Tuning a nanobody against a universal stress protein

The target is a universal stress protein from Cognatishimia, possibly just one domain of it. Its sequence is: MYAHILMPVSLDEGADLAPKLAVARQLAGEDARVTLLHVMGNIPEYASSYLPHGYQDETRAQIESALTEIGGSLSNVEGVVLNGKPVQVIPDFARSKDVDCVILSVSPESRRELKSVETIAQLLRQLNCAVHILR

The site combines a loop around Leu11 and Asp12, a tyrosine-rich stretch from Pro44 to Tyr55, and the helix running on to Ile70.

The binder is a nanobody, which starts as: QVQLVETGGGLVQPGGSLRLSCTASGFIFKVYDMTWYRQAPGKQRELVAVIFPLRNITNYTDSVRGRFTISRDNTKNMVYLQMNSLKPEDTAVYYCNVDDYDSWGQGTQVTVSS

Computed backbone of the complex, before any changes:
Amino acid sequence: MYAHILMPVSLDEGADLAPKLAVARQLAGEDARVTLLHVMGNIPEYASSYLPHGYQDETRAQIESALTEIGGSLSNVEGVVLNGKPVQVIPDFARSKDVDCVILSVSPESRRELKSVETIAQLLRQLNCAVHILR
Amino acid sequence: QVQLVETGGGLVQPGGSLRLSCTASGFIFKVYDMTWYRQAPGKQRELVAVIFPLRNITNYTDSVRGRFTISRDNTKNMVYLQMNSLKPEDTAVYYCNVDDYDSWGQGTQVTVSS
């Protein structure tokens, strides 16, 4: 079906990731790639001056490993962490990596930016590929 | 849903000790900064301690440095605050938090009084 599925995730979606992974499995072609993408925001104020050089790269690697582990039931999954804002990072990633399907969630009760109707609407205007939205 | 439950507060005499616990669920615990904050009546909530997910790097507000120790157990999804040499000014409701998340639990009351 699709060759490269992008699944942006908030790290507070632990138990809720299973439905998204099931959808990814159903939409994936035989050799499809599935990318679990976490977009990291700004460094919290309490951390900015205390951390050693290279700490952020190590943190990114740990998160990427955790995402890959969570998606490990898929045969061709990769966890990726990028810094920035979801409305910029997600379309840029989809374009540069030839993503042909993005799986998004919306939740009216969530305060996470990625699940907000406003963010989803902005992403829909910018994405040039198929979009699957779970409610 | 992120859920954070604080326990271990109580009434203690000056110079005493308490150990606070925070049970965390609903997120990938091992990759997040965990923090303790406190709020005395009529005051703003203030950072007490932070523990980062890698290398057990920690930091403390000056007023508790050397007296309080933050630690974490990634296998049990718990964070702890060992509070020694308690002073009346440590009296507050203590909250744990994750990565500056903007939702707070009930907290646990610590009262240091003669």
């Amino acid at each position: 079906m699709y060759a490269h599925i992008l699944m942006p995730v908030s790290l507070d979606e632990g138990a809720d990731l299973a439905p998204k992974l099931a959808v990814a499995r159903q939409l994936a072609g035989e050799d499809a790639r599935v990318t679990l993408l976490h977009v990291m925001g700004n460094i919290p104020e309490y951390a900015s001056s205390y951390l050693p050089h290279g700490y952020q790269d190590e943190t990114r690697a740990q998160i990427e490993s955790a995402l890959t582990e969570i998606g490990g039931s898929l045969s061709n999954v990769e966890g990726v962490v990028l810094n920035g804002k979801p409305v910029q990072v997600i379309p840029d990633f989809a374009r540069s990596k030839d993503v042909d399907c993005v799986i998004l969630s919306v939740s009216p009760e969530s305060r996470r930016e990625l699940k907000s109707v406003e963010t989803i609407a902005q992403l829909l205007r910018q994405l040039n590929c198929a979009v699957h939205i779970l409610r | 849903q992120v859920q954070l439950v604080e326990t271990g507060g109580g009434l203690v005499q000056p110079g005493g000790s308490l150990r606070l616990s925070c049970t965390a669920s609903g997120f990938i615990f091992k990759v997040y900064d965990m923090t303790w904050y406190r709020q005395a009546p009529g005051k703003q909530r203030e950072l007490v301690a932070v523990i980062f997910p890698l290398r057990n790097i920690t930091n403390y507000t000056d007023s508790v440095r050397g007296r309080f120790t933050i630690s974490r157990d990634n296998t049990k999804n718990m964070v702890y605050l060992q509070m020694n040499s308690l002073k009346p000014e440590d009296t507050a409701v203590y909250y744990c938090n994750v990565d500056d998340y903007d939702s707070w639990g009930q907290g646990t009351q610590v009262t240091v009084s003669s």

Residues are numbered sequentially along each chain, not by an antibody scheme. All structures and changes in binding here are predictions, and none has been measured. The starting nanobody has no reliable modelled position on the target, so its contacts are unknown.

The first mutant has threonine in place of the nanobody's Val31, in CDR1, and glutamine in place of Leu54, in CDR2. It scores below the starting design. Its placement is uncertain too, so contacts offer no explanation.

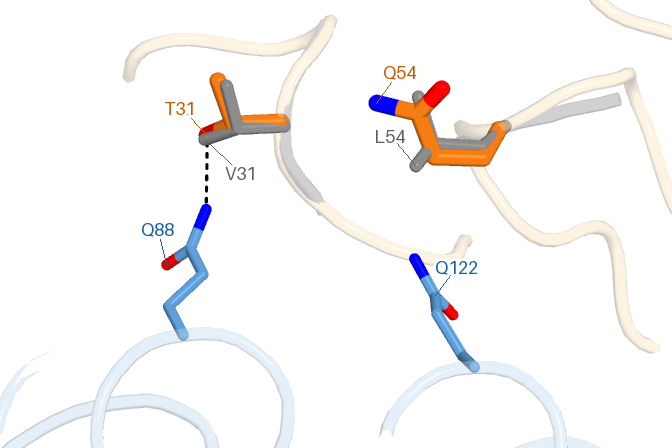
Val31 to threonine and Leu54 to glutamine with target Gln88 and Gln122, the old binder overlaid on the new pose; old side chains are gray, new ones orange and target residues blue. Throughout, dashed lines are the polar contacts of just the one model drawn; the discussion ignores those that don't recur across predictions.

Serine in place of Arg55 removes a positive charge from CDR2 of the starting design. The mutant is predicted to bind worse, and again there is no dependable pose to show why.

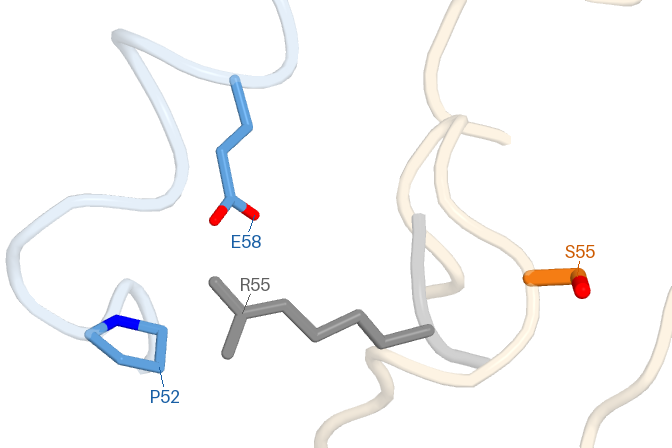
Arg55 to serine, with target Pro52 and Glu58.

Next come leucine in place of Ile57, in CDR2, and tyrosine in place of Asp102, in CDR3. The result is about level with the start. Leu57 lies against the target's Pro52 and Tyr55, and Tyr102 grazes its Arg112, but neither mutation is kept.

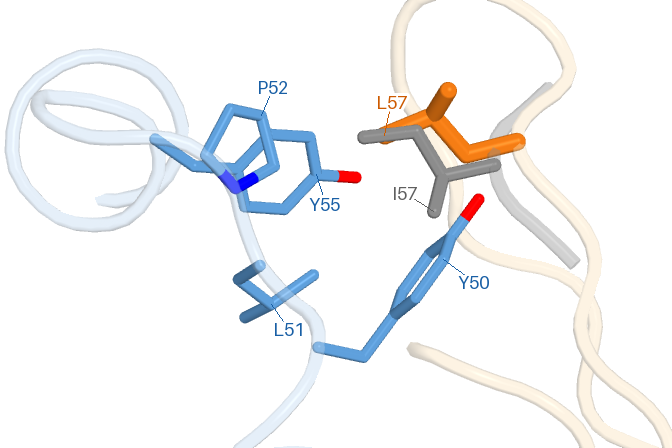
Ile57 to leucine, with target Tyr50, Leu51, Pro52 and Tyr55.

Arginine in place of Tyr32 puts a positive charge into CDR1 of the still unplaced nanobody. The modelled interface improves, making this the best design so far. Arg32 forms a salt bridge with the target's Asp12, rests against its Leu11 and hydrogen-bonds to that leucine's backbone. A long side chain with a charged tip can do all of this at once, which probably helps fix the nanobody in position.

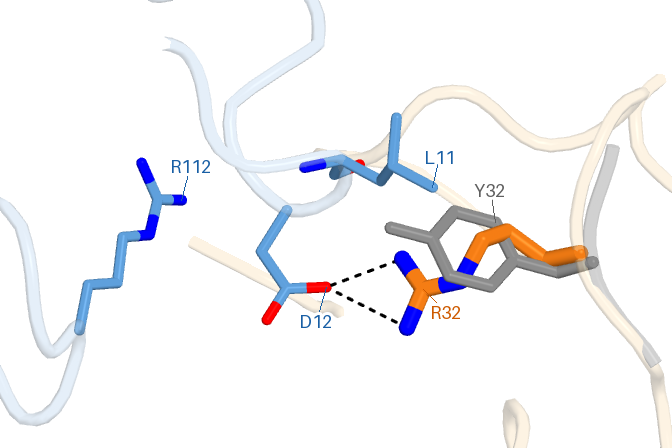
Tyr32 to arginine, with target Leu11, Asp12 and Arg112.

On that design, glutamine goes in place of Asp33, which packs against and hydrogen-bonds to the target's Tyr46, and leucine in place of Pro53, which brushes its Tyr55 and Gln62. Predicted binding is far worse, and the pose becomes unreliable. Disturbing the bond to Tyr46 could be responsible, but so could reshaping CDR2.

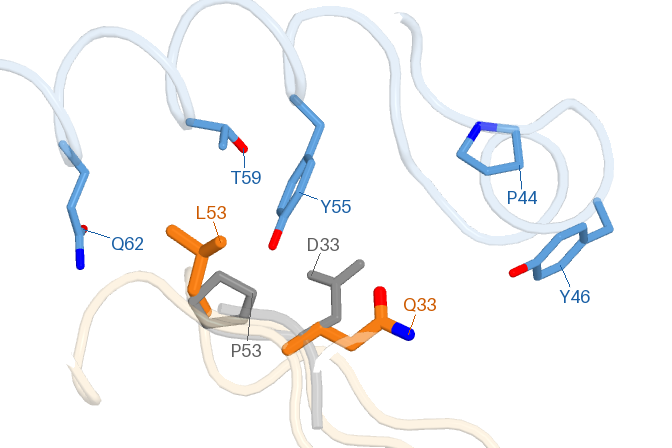
Pro53 to leucine and Asp33 to glutamine, with target Pro44, Tyr46, Tyr55, Thr59 and Gln62.

Another pair is aspartate in place of Gly26 and isoleucine in place of Leu54. The glycine skims target residues Asp12 to Gly14, while the leucine lies against target Tyr55, Glu58, Thr59 and Gln62, its backbone hydrogen-bonded to Tyr55. This mutant scores below the best design so far and cannot be placed with confidence. An aspartate might be repelled by the target's Asp12 and Glu13, though the two mutations cannot be separated.

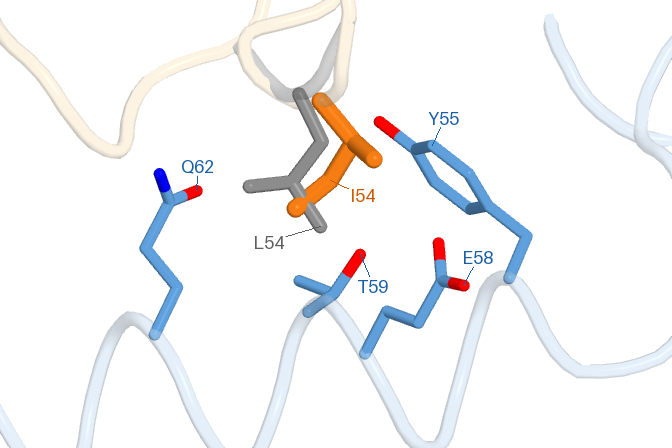
Leu54 to isoleucine, with target Tyr55, Glu58, Thr59 and Gln62.

In CDR3, arginine goes in place of Tyr101, which makes only glancing contact with the target's Asp12. The mutant is predicted to bind better, and Arg101 is carried forward. Its contact with Asp12 is just as faint, so the contacts do not explain the gain. Longer-range attraction to this acidic loop is one possibility.

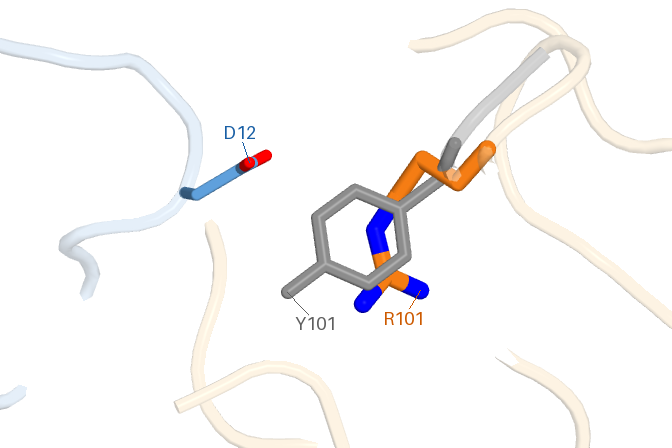
Tyr101 to arginine, with target Asp12.

The following mutant has serine in place of Arg32, the partner of target Leu11 and Asp12, and tyrosine back in place of Arg101, which lightly touches Asp12. The modelled interface deteriorates. Ser32 makes no lasting contact, and Tyr101 leans on the target's Arg112. Losing the salt bridge is a likely cause, but undoing the gain at 101 may also contribute.

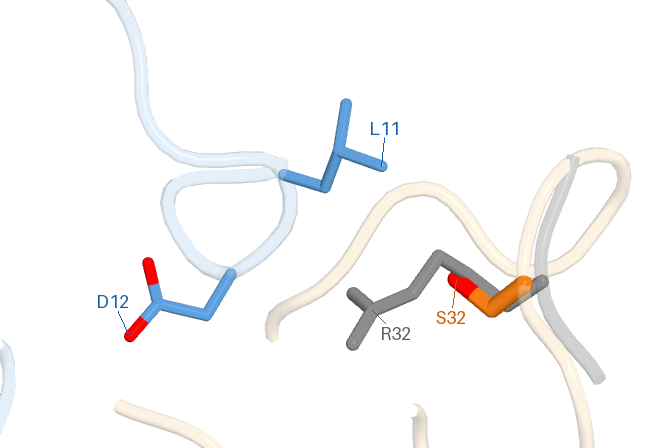
Arg32 to serine, with target Leu11 and Asp12.

Valine in place of Asp33, the hydrogen-bond partner of target Tyr46, comes with asparagine in place of Leu54, which spans target Tyr55, Glu58, Thr59 and Gln62. The pair scores far below the best design so far. Val33 still touches Tyr46 but its side chain cannot hydrogen-bond, Asn54 keeps only Glu58, and the nanobody's Phe52 leaves Tyr46. These losses seem to outweigh new bonds from CDR3, including a salt bridge between Arg101 and target Asp12.

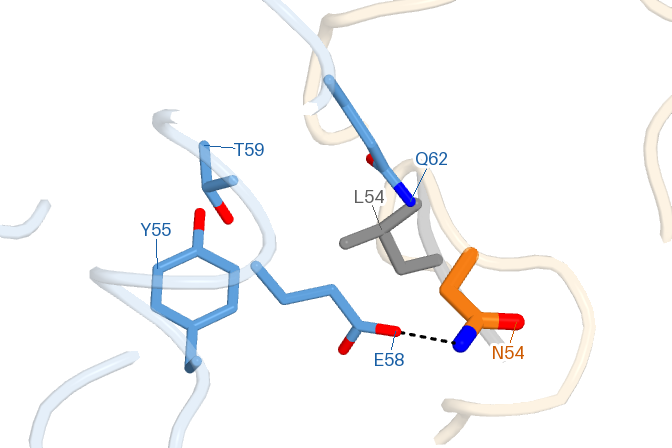
Leu54 to asparagine, with target Tyr55, Glu58, Thr59 and Gln62.

Next, arginine goes in place of Lys30, which forms a salt bridge with the target's Glu69, and glutamate in place of Asp99, which just reaches its Tyr46. Predicted binding is better, and both mutations join the best design so far. Arg30 keeps the salt bridge and adds packing against target Ala66, and Glu99 settles against Tyr46, although the nanobody's Val31 slips off Leu11. Each offers more reach with the same charge, and either could account for the gain.

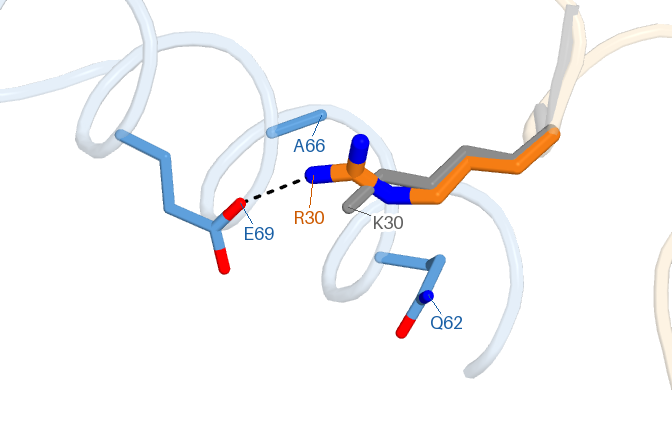
Lys30 to arginine, with target Gln62, Ala66 and Glu69.

Valine in place of Leu54 shortens the side chain lying across target Tyr55, Glu58, Thr59 and Gln62. The modelled interface is about as good as before, and the mutation is not kept. Val54 gives up Gln62 and the backbone bond to Tyr55, and Gly26 loses a backbone bond to target Gly14. The packing that remains on Tyr55, Glu58 and Thr59 is apparently enough.

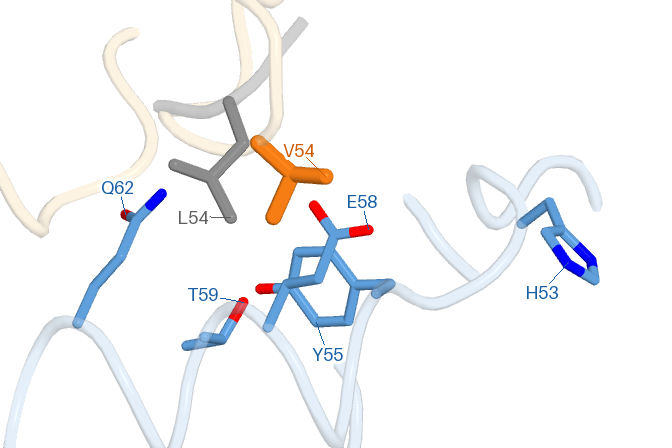
Leu54 to valine, with target His53, Tyr55, Glu58, Thr59 and Gln62.

Back in CDR1, tryptophan goes in place of Arg30, which meets target Ala66 and Glu69, and leucine in place of Arg32, which holds target Leu11 and Asp12. This mutant is predicted to bind far worse. Trp30 only skims Ala66, and Leu32 keeps just the packing on Leu11. Arg101 picks up a salt bridge to Asp12, but both CDR1 bridges are gone, suggesting that hydrophobic bulk cannot stand in for charge here.

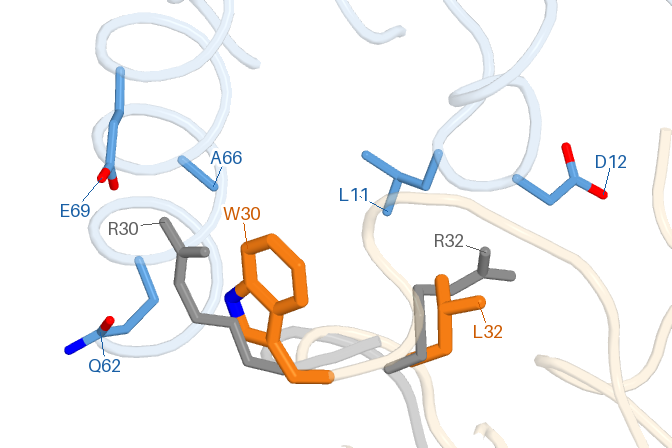
Arg32 to leucine and Arg30 to tryptophan, with target Leu11, Asp12, Gln62, Ala66 and Glu69.

Isoleucine in place of Pro53, which only grazes target Tyr55, is combined with valine in place of Leu54, which covers target Tyr55, Glu58, Thr59 and Gln62. The mutant scores above the best design so far, and both mutations are carried forward. Ile53 packs against Thr59 and Gln62, with a backbone hydrogen bond to Gln62, while Val54 sits on target Pro52, Tyr55 and Glu58. Elsewhere, Asp33 gains a hydrogen bond to Tyr55 and Val31 returns to Leu11, though Arg30 leaves Ala66. Since valine alone made little difference, the gain probably comes from Ile53, perhaps using room that the smaller neighbor frees.

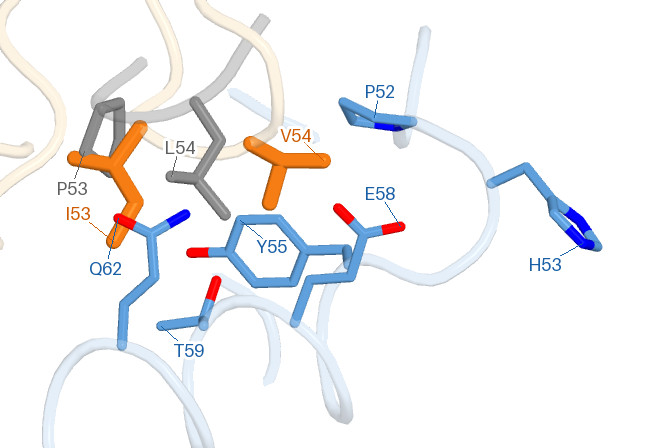
Pro53 to isoleucine and Leu54 to valine, with target Pro52, His53, Tyr55, Glu58, Thr59 and Gln62.

Glutamate in place of Asp100 lengthens a CDR3 residue that packs on the target's Tyr46, close to the like charge of its Glu45. Predicted binding is essentially unchanged, so aspartate stays. Glu100 adds packing on Pro44 and Glu45 and a hydrogen bond to the Glu45 backbone, but the negative charges remain close, which may offset the extra contact.

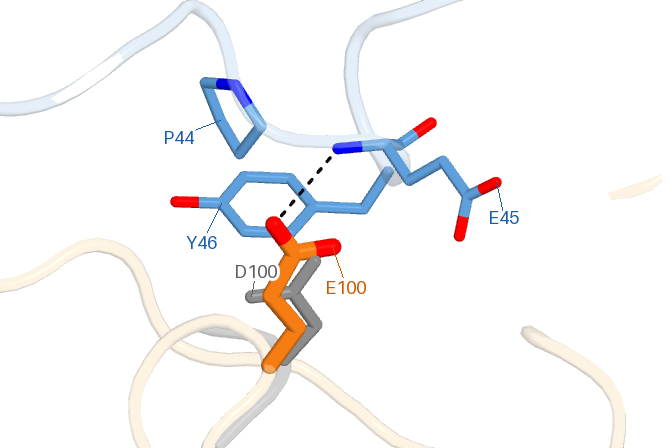
Asp100 to glutamate, with target Pro44, Glu45 and Tyr46.

The next mutant has isoleucine in place of Val54, which sits on target Pro52, Tyr55 and Glu58, and proline in place of Glu99, which rests on target Tyr46. The modelled interface deteriorates. Ile54 adds Thr59 and Pro99 still meets Tyr46, but neighboring Asp100 loses its contact with that ring. Proline may bend CDR3 unfavorably, although isoleucine at 54 has now appeared in two poorer mutants and could share the blame.

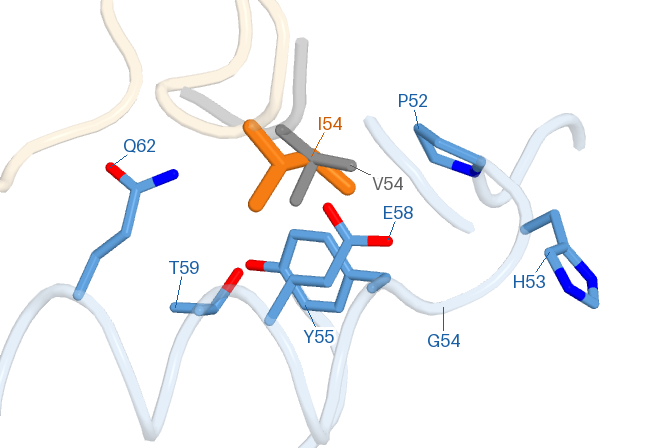
Val54 to isoleucine, with target Pro52, His53, Gly54, Tyr55, Glu58, Thr59 and Gln62.

Proline then goes in place of Val31, which packs against target Leu11 and Ile63, and threonine in place of Asp100, which lies on Tyr46 near Glu45. The result is far below the best design so far. Neither new residue holds a steady contact. The nanobody's Ile28 loses its backbone bond to Leu11, its Val2 and Phe27 leave Asp12, and its Phe29 moves onto target Leu11, Ala66 and Leu67. This looks like proline distorting CDR1, but threonine's share is unknown.

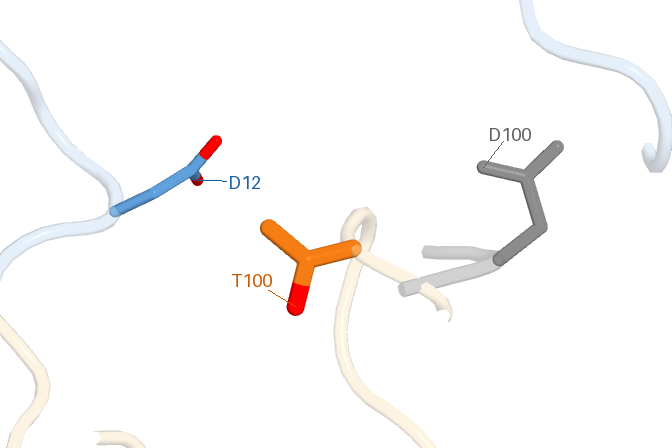
Asp100 to threonine with target Asp12, the old binder overlaid on the new pose.

Serine in place of Asp33 alters a residue that hydrogen-bonds to the target's Tyr46 and Tyr55 and packs on Tyr46. The mutant is predicted to bind far worse. Ser33 hardly reaches Tyr46, both hydrogen bonds vanish, and the nanobody's Phe52 and Val54 come off target Pro52. Aspartate seems to have the right length and charge to accept bonds from the tyrosine hydroxyls, which also fits the poor showing of the mutants carrying glutamine or valine here.

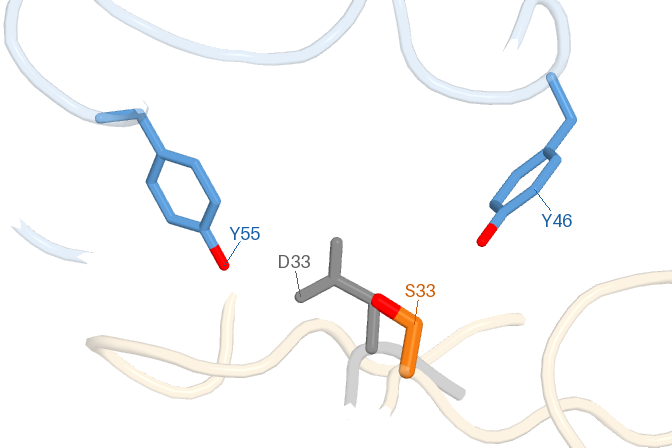
Asp33 to serine, with target Tyr46 and Tyr55.

Methionine in place of Glu99 and valine in place of Asp100 make two acidic residues hydrophobic; both pack against target Tyr46, with Asp100 also near Glu45. The mutant scores below the best design so far. Met99 moves to target Tyr55 and Val100 to Pro44, while the nanobody's Asp33 and Thr35 also lose Tyr46. Giving up that ring probably costs more than is gained from new packing elsewhere and relief of the charge repulsion.

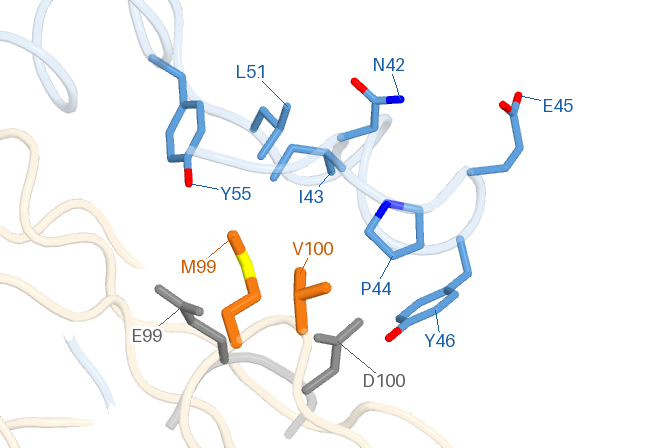
Glu99 to methionine and Asp100 to valine, with target Asn42, Ile43, Pro44, Glu45, Tyr46, Leu51 and Tyr55.

The best design overall carries Arg30, Arg32, Ile53, Val54, Glu99 and Arg101. It is predicted to bind far better than the start, with a confidently modelled interface. Its sequence is: QVQLVETGGGLVQPGGSLRLSCTASGFIFRVRDMTWYRQAPGKQRELVAVIFIVRNITNYTDSVRGRFTISRDNTKNMVYLQMNSLKPEDTAVYYCNVEDRDSWGQGTQVTVSS

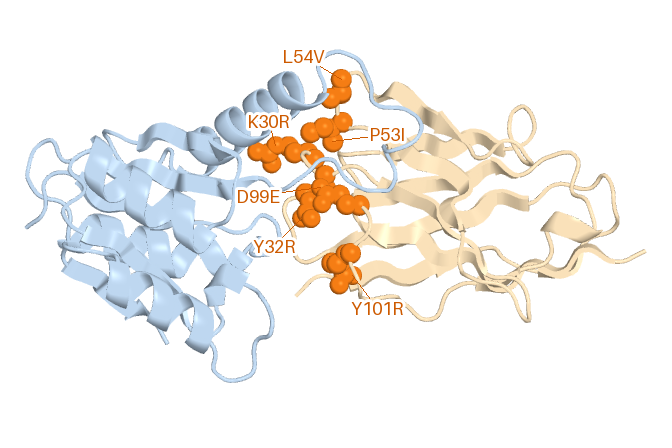
The final complex, with the target pale blue, the binder pale orange and side chains that differ from the start as orange spheres.

The predictions favor a binder that surrounds the target's Tyr46. The clearest need is aspartate at nanobody position 33, bonding to both Tyr46 and Tyr55. Thr35, Leu47, Val50 and Phe52 pack around Tyr46, along with acidic residues at 99 and 100, where position 100 accepts either aspartate or glutamate.

Toward the target's acidic residues, the predictions favor positive charge: arginine at nanobody position 32 for Asp12, another nearby at 101, a basic residue at 30 for Glu69, and Arg55 for Glu58. Hydrophobic side chains fill in between, with Ile28 and Val31 on target Leu11, Ile53 and Val54 along the helix, and Phe52 and Ile57 on target Tyr50 and Pro52.

The predictions argue most clearly against replacing Asp33. With less certainty, because these mutations came in pairs, they also disfavor removing the CDR1 charges, polar residues at 54, proline at 31 or 99, and hydrophobic replacements at 99 and 100 that draw CDR3 away from Tyr46.